# Mutations at the interface of a nanobody and an OmpR/PhoB-type domain-containing protein

Target sequence: MLSNFPFVSGANVTVYPESHELLIAGKSVHCTPALFRLLTVLLKNYCATVSYNSLLDVGDRPLLAREQNLLKVQISYLRRLLKNSRAQLEIKNVYDTGYQARPRR

Starting nanobody (VHH): EVQLVESGGGLVQAGGSLRLSCVASGITVSGRQFAWYRQPPGNERDWVATISPNKIEYADSVKGRFTVSRDNAKNTLYLQMNSLEPEDTATYYCWDPEHRIWGQGTLVTVSS

Folding the sequences together gives this model.
């Protein structure tokens, strides 16, 4: 069961869902609960697209404008955290579908 | 107690090859995820490669030159490094993300 894994990794980024810890290059990095949840979902689906609805944990329905804006803002903050921590991971927008975590080129 | 011990580091000329070993004890390497990192002198640790049950992933800087493998009978991970460059000079570590254990490291120096 994927939710019971002790850790999830991609590149030099590792999350520990049980303890809510984020490591980048083996070093602890502070992460808000919202960004931690987002990153965890992306890493559990590493190199695969996660739909916008799944990332927001909402049902299969059209997103509200405020939900779209919230996700865009959250992804922007997540990208900044990854860059500032020298993560070798990028978050790519897959147009009209969702986001994907993958190795930085 | 889980332990990882790297070996095989040394001095090698540019263009040369070297194979590093990481011997595990207290756990089996079979069916588990491990990673190789390196720390260049005066710099932070950089990710090199990850070996997991379903795939092997490499950092762009080493892709095509380095190969990770495991030998379950010897409970050992390997990092085969070919076409070495001076920029590959670093202390190389193996990493167990499940137990959060680093090895002691093995120094690789690539001379021009």
């Amino acid at each position: 069961m994927l939710s019971n894994f002790p850790f999830v990794s991609g590149a030099n980024v590792t999350v520990y869902p049980e303890s809510h810890e984020l490591l980048i290059a083996g070093k602890s990095v502070h992460c808000t609960p919202a960004l931690f949840r987002l990153l965890t979902v992306l890493l559990k689906n590493y190199c695969a697209t996660v739909s916008y609805n799944s990332l927001l944990d909402v049902g299969d329905r059209p997103l509200l404008a405020r939900e779209q804006n919230l996700l865009k803002v959250q992804i922007s903050y997540l990208r900044r955290l990854l860059k500032n921590s020298r993560a070798q991971l990028e978050i790519k927008n897959v147009y009209d579908t969702g986001y994907q975590a993958r190795p930085r080129r | 107690e889980v332990q990882l011990v790297e070996s095989g580091g040394g001095l090698v000329q540019a263009g040369g090859s070297l194979r590093l070993s990481c011997v595990a004890s207290g756990i089996t390497v079979s069916g588990r995820q491990f990673a190789w990192y390196r720390q260049p002198p005066g710099n932070e640790r950089d990710w090199v490669a990850t070996i997991s049950p379903n795939k092997i992933e490499y950092a762009d800087s080493v892709k095509g030159r380095f190969t990770v493998s495991r030998d379950n009978a010897k409970n050992t991970l390997y990092l085969q490094m070919n076409s070495l460059e001076p920029e590959d000079t670093a202390t190389y570590y193996c990493w167990d993300p499940e137990h959060r254990i680093w090895g002691q490291g093995t120094l690789v120096t690539v001379s021009s």

The target is an OmpR/PhoB-type domain-containing protein, and the site spans its N-terminal loop and nearby strands and loops. Numbering is sequential along each chain and follows no antibody scheme. Target residues are labelled as such, and all others belong to the nanobody. The structures and outcomes are computed rather than measured, so even a plausible effect on binding remains a prediction.

At the start, Q33 in CDR1 and P97 and E98 in CDR3 gather around target F7. E57 in CDR2 meets target Y46, and R100 in CDR3 reaches target Y16 and E21. Framework residues Y37, E44, W47 and D60 also touch the target. Each step is made on, and compared with, the baseline, meaning the best design so far.

## Step 1: R to Q at position 100

Changing R to Q at position 100 makes the design rank far worse. R100 lies against target Y16 and forms a salt bridge with target E21, whereas the mutant cannot be placed reliably on the target. Glutamine is shorter and uncharged, so loss of the ion pair is a likely cause.

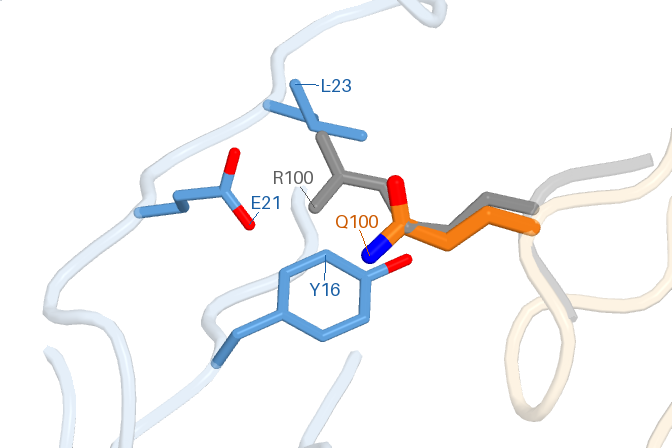
R to Q at position 100 is shown with the old side chain in gray, the new one in orange, and target Y16, E21 and L23 in blue. These views use one predicted model apiece and draw its polar contacts as dashes; the text goes by what most predictions agree on, which may be fewer bonds.

## Step 2: K to L at position 55, E to V at 98, R to M at 100

Together, K to L at position 55, E to V at 98 and R to M at 100 rank far worse. In the baseline, K55 grazes target Y46 and E98 rests on target F7, but the mutant has no dependable binding geometry. Methionine cannot replace the salt bridge from R100 to target E21, which fits step 1, although the other mutations may contribute.

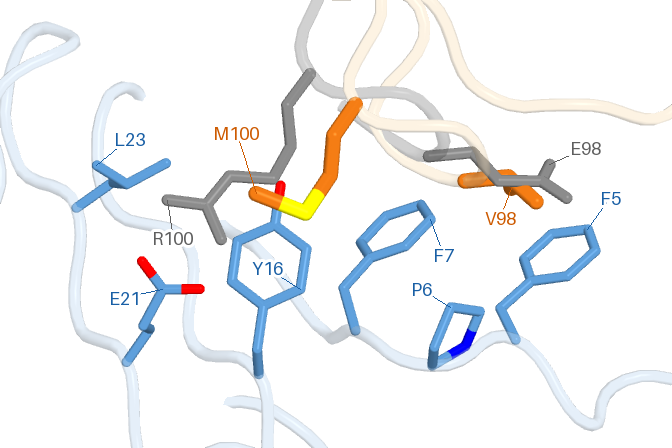
R to M at position 100 and E to V at 98 appear with target F7, Y16 and E21.

## Step 3: Q to F at position 33

With Q to F at position 33, the design ranks better and becomes the baseline. Q33 touches target F7 and hydrogen-bonds to target S9. F33 gives up that bond but spreads across target F5, F7 and S9, suggesting that a flat ring suits this aromatic patch. Elsewhere, P53 gains contact with target F5, and D60 leaves target R105.

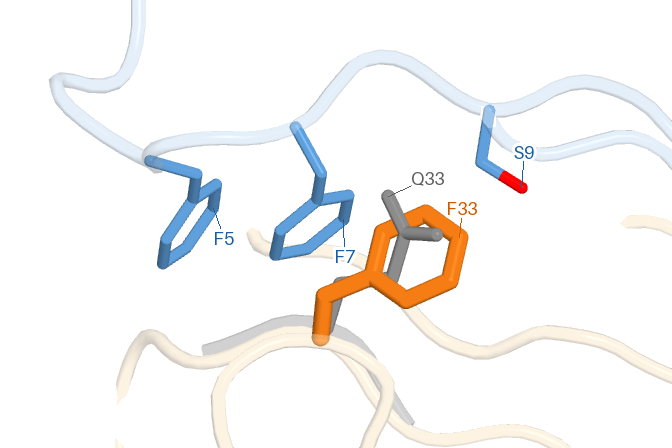
Q to F at position 33 is drawn beside target F5, F7 and S9.

## Step 4: K to M at position 55

K to M at position 55 ranks better and is carried forward. Where lysine only brushes target Y46, methionine settles against it, and a flexible, uncharged side chain is plausibly the better partner for that ring. D60 also regains target R105, while W95 loses contact with target L23.

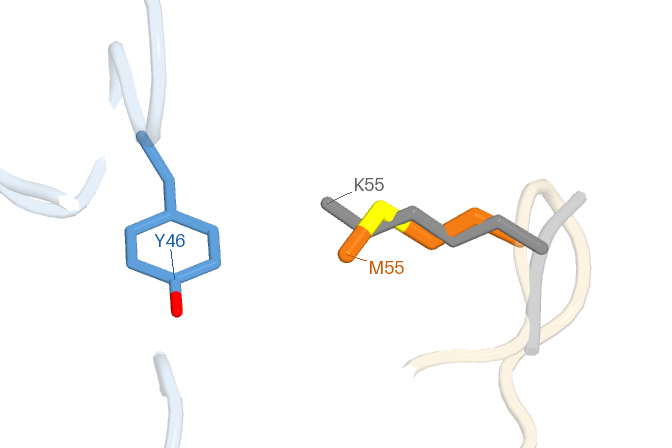
K to M at position 55 is shown next to target Y46.

## Step 5: E to L at position 57

The design with E to L at position 57 ranks far worse. Leucine still lies against target Y46 but cannot make glutamate's hydrogen bond to it, and M55 loses its contact with the same ring. Nonpolar contact alone appears insufficient at position 57.

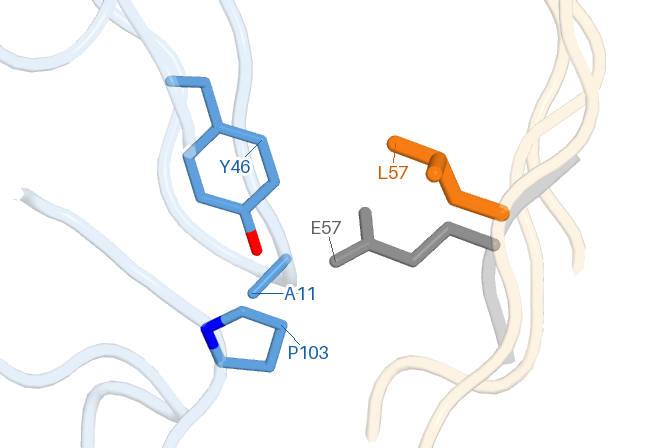
E to L at position 57 appears with target A11, Y46 and P103.

## Step 6: R to Q at position 32, P to I at 97, R to S at 100

Combining R to Q at position 32, P to I at 97 and R to S at 100 gives a design that ranks far worse. Q32 remains marginal to target F5, and I97 preserves proline's contact with target F7 and backbone hydrogen bond to target Y16. S100, however, loses target E21 and L23 and hardly reaches target Y16.

Other contacts rearrange, and W47 loses its backbone hydrogen bond to target Q88. Position 100 is the likeliest cause, though this step does not isolate it.

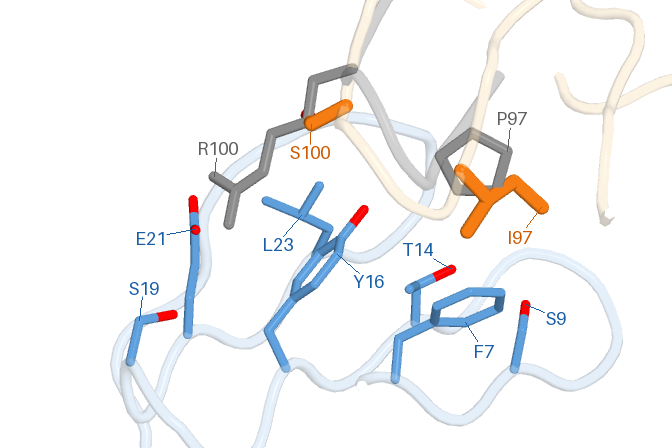
P to I at position 97 and R to S at 100 are drawn with target F7, Y16, E21 and L23.

## Step 7: F to D at position 33

F to D at position 33 ranks far worse. Aspartate keeps target F7 but loses target F5 and S9. P53 and E98 also part from target F5 and P6, respectively, and W47 loses its bond to target Q88. A short, charged group is probably a poor cover for this largely nonpolar patch.

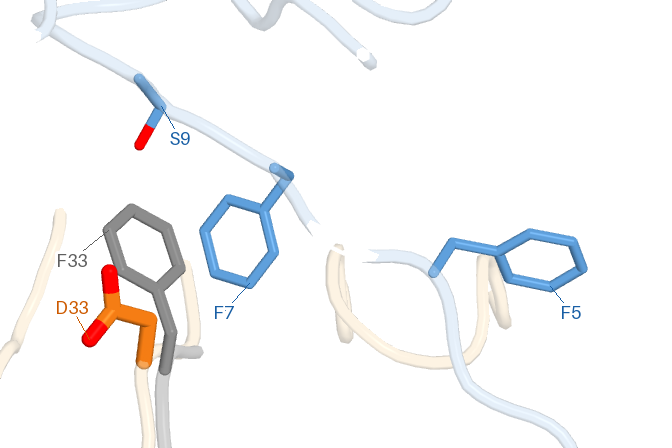
F to D at position 33 is shown with target F5, F7 and S9.

## Step 8: F to Y at position 33

After F to Y at position 33, the design ranks about the same, and F33 stays. Tyrosine lies on target F7 and S9, losing target F5 but adding a hydrogen bond to target S9. The aromatic ring common to both residues seems to be what matters.

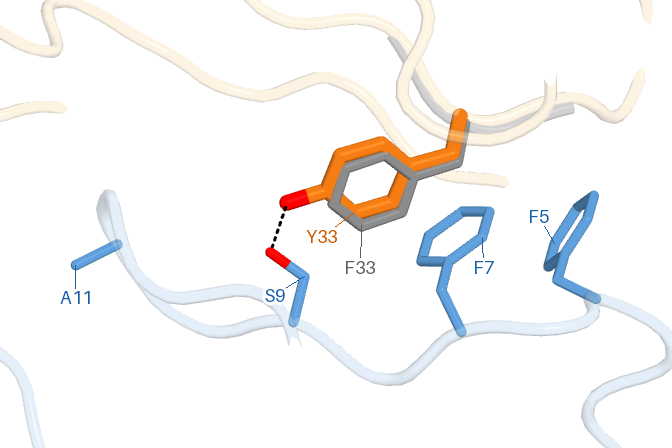
F to Y at position 33 appears beside target F5, F7, S9 and A11.

## Step 9: F to E at position 33, N to S at 54, I to P at 56

The combination of F to E at position 33, N to S at 54 and I to P at 56 ranks far worse. E33 touches target F7 and hydrogen-bonds to target S9, but lacks the ring's broad coverage. Positions 54 and 56 make no lasting contact before or after.

The nanobody shifts, separating Y37 from target N12 and P53 from target F5, and breaking the bond from W47 to target Q88. Removal of the ring may be responsible, and proline could also distort CDR2.

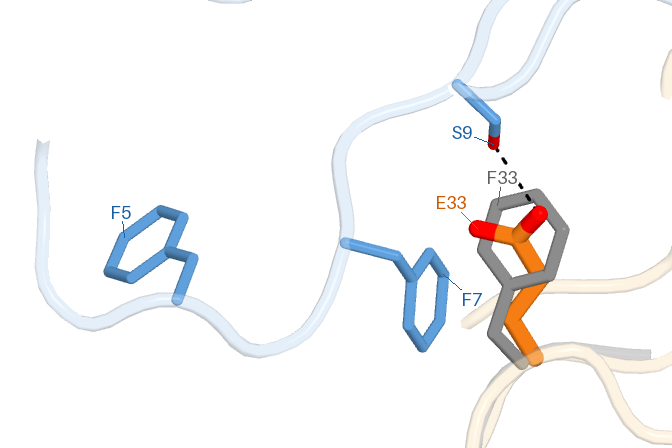
F to E at position 33 is drawn with target F5, F7 and S9.

## Step 10: F to G at position 33, P to F at 97, R to D at 100

With F to G at position 33, P to F at 97 and R to D at 100, the design ranks far worse. Its placement is too uncertain to assign contacts. Glycine removes the ring from target F7, phenylalanine adds bulk where P97 meets target Y16, and aspartate reverses the charge that pairs with target E21. Any of these could contribute.

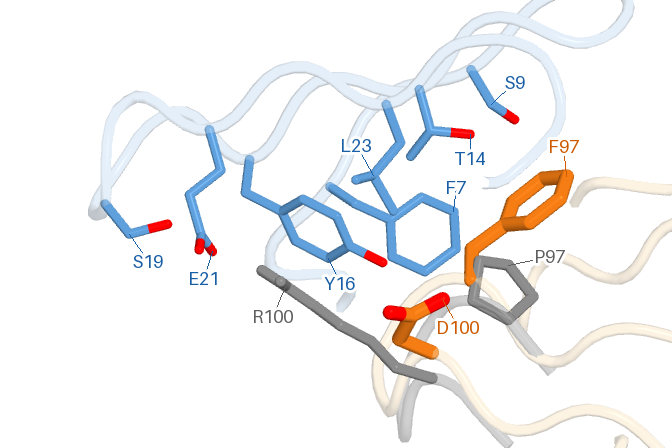
P to F at position 97 and R to D at 100 appear with target F7, Y16 and E21.

## Step 11: F to L at position 33

Mutating F to L at position 33 leaves the design ranking far worse. Leucine retains target F7 but no longer covers target F5 or S9. Hydrophobicity alone therefore seems inadequate, with a branched side chain unable to stand in for a broad ring.

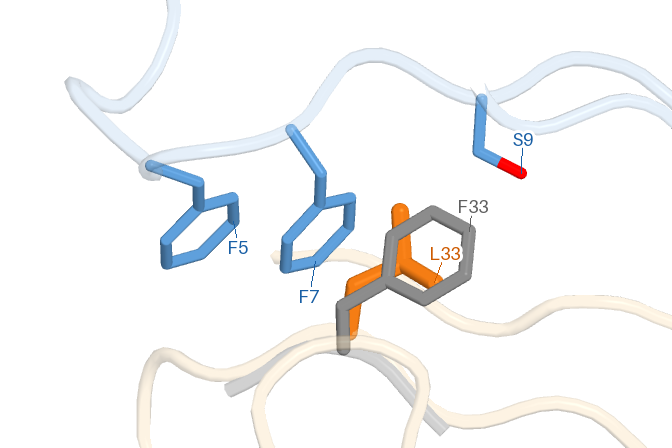
F to L at position 33 is shown beside target F5, F7 and S9.

## Step 12: F to G at position 33, P to I at 53, E to D at 57

A design carrying F to G at position 33, P to I at 53 and E to D at 57 ranks far worse. In the baseline, F33 and P53 both meet target F5, and E57 bonds to target Y46. No trustworthy arrangement emerges for the mutant. Loss of the ring fits earlier steps, but the individual effects cannot be separated.

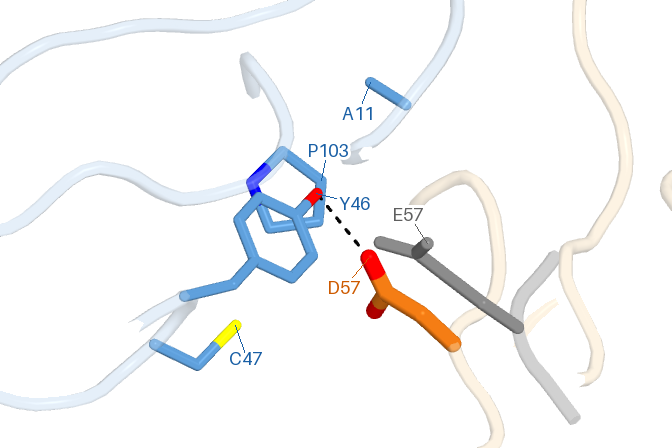
E to D at position 57 is drawn with target A11, Y46, C47 and P103.

## Step 13: F to N at position 33, P to I at 97, H to N at 99

F to N at position 33, P to I at 97 and H to N at 99 jointly rank far worse. Beforehand, F33 and P97 both rest on target F7, while H99 has no stable partner. The mutant's position on the target is unresolved, so the missing ring is only a probable explanation.

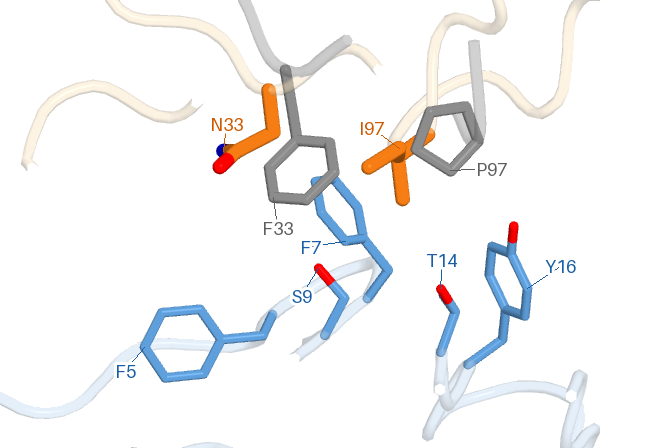
P to I at position 97 and F to N at 33 appear with target F5, F7, S9 and Y16.

## Step 14: R to K at position 32

R to K at position 32 ranks roughly level with the baseline and is not kept. Both residues merely skim target F5, consistent with a peripheral role. M55 loses contact with target Y46 at no evident cost.

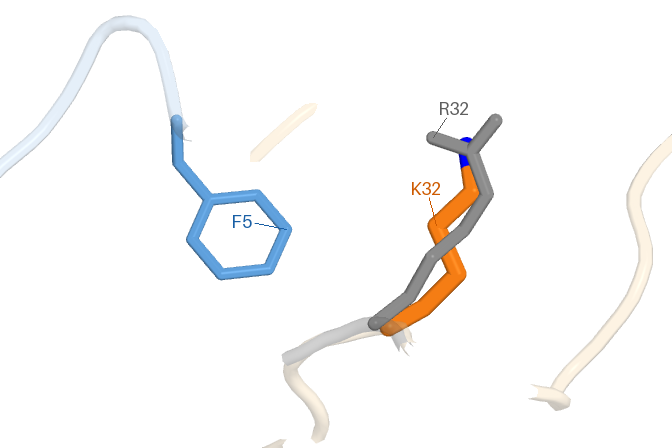
R to K at position 32 is shown near target F5.

## Step 15: G to N at position 31, R to G at 32, M to I at 55

The design ranks better with G to N at position 31, R to G at 32 and M to I at 55, and all three enter the baseline. Positions 31 and 32 still only brush target F5, with N31 also grazing target S3. I55 lacks methionine's steady contact with target Y46, while framework E44 gains contact with target R86. These contacts do not clearly explain the improvement.

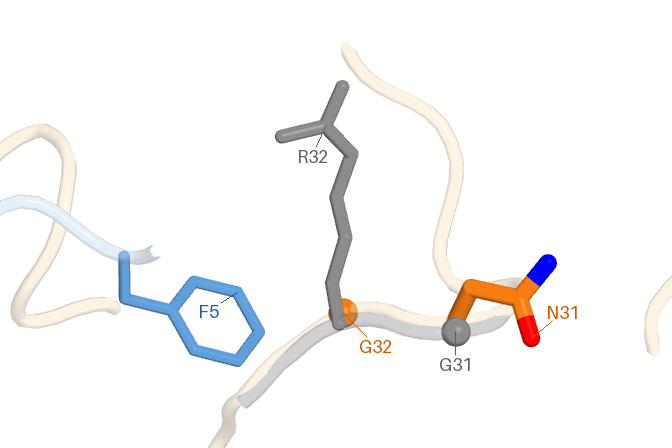
G to N at position 31 and R to G at 32 are drawn beside target F5.

## Step 16: E to S at position 57

With E to S at position 57, the design ranks far worse. Glutamate both touches and hydrogen-bonds to target Y46, whereas serine makes no persistent contact. Although serine can form hydrogen bonds, it is probably too short to reach this partner.

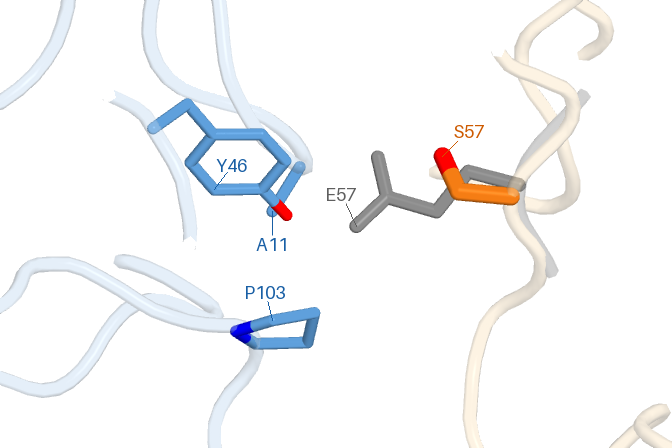
E to S at position 57 appears with target A11, Y46 and P103.

## Step 17: N to G at position 31, N to Y at 54, E to D at 57

Made together, N to G at position 31, N to Y at 54 and E to D at 57 rank better and are retained. N54 scarcely reaches target M1 and L2, but Y54 lies against target L2, S3 and F5. D57 keeps the hydrogen bond to target Y46 without glutamate's packing, and I55 now rests on that ring. The restored G31 only grazes target F5. Wider coverage of the target's N-terminal loop by Y54 is a plausible reason for the gain, though no variant isolates it.

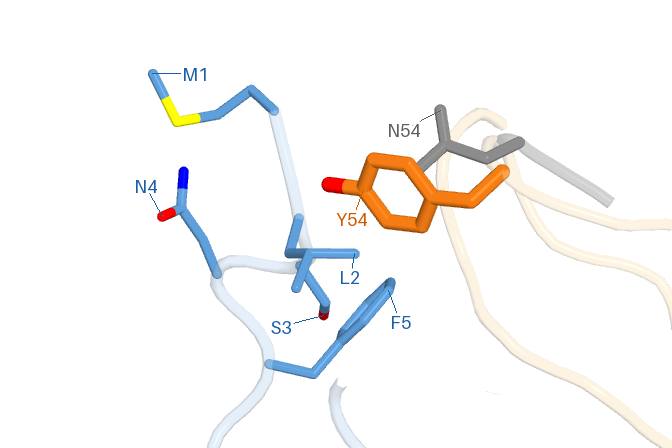
N to Y at position 54 is shown with target M1, L2, S3, N4 and F5.

## The resulting design

The step 17 design is the best overall: EVQLVESGGGLVQAGGSLRLSCVASGITVSGGFFAWYRQPPGNERDWVATISPYIIDYADSVKGRFTVSRDNAKNTLYLQMNSLEPEDTATYYCWDPEHRIWGQGTLVTVSS

It ranks far better than the start, and its interface is predicted with confidence. The net mutations are R to G at position 32, Q to F at 33, N to Y at 54, K to I at 55 and E to D at 57.

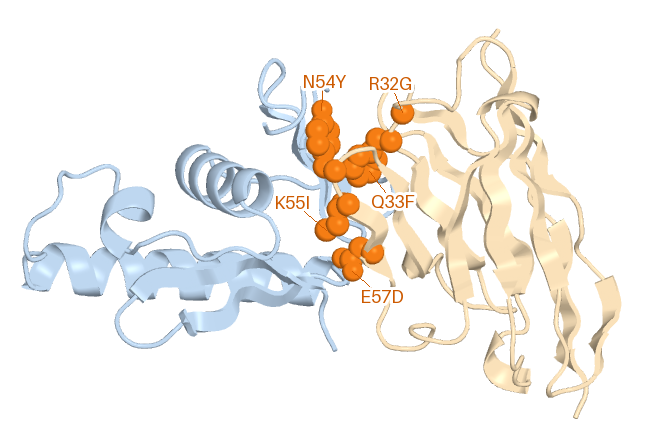
The whole complex is shown with the target in pale blue, the nanobody in pale orange and side chains that differ from the start as orange spheres.

## What this target wants from a binder

The predictions favor an aromatic ring, F or Y, at position 33, lying over target F7 and S9. Around it, P53, Y54, P97 and E98 cover the target's N-terminal loop, although none is tested alone. At position 100 they favor arginine, whose length and charge let it lie along target Y16 and pair with target E21.

At position 57, the preference is for a carboxylate that hydrogen-bonds to target Y46, either E or, in the best design's context, D. A nonpolar neighbor at position 55 can rest on the same ring. Framework Y37 and W47, never mutated, extend the modelled interface around target N12, while positions 31 and 32 appear tolerant.

The predictions argue against small, acidic or aliphatic residues at position 33, against losing the hydrogen bond at 57, and against removing the positive charge at 100.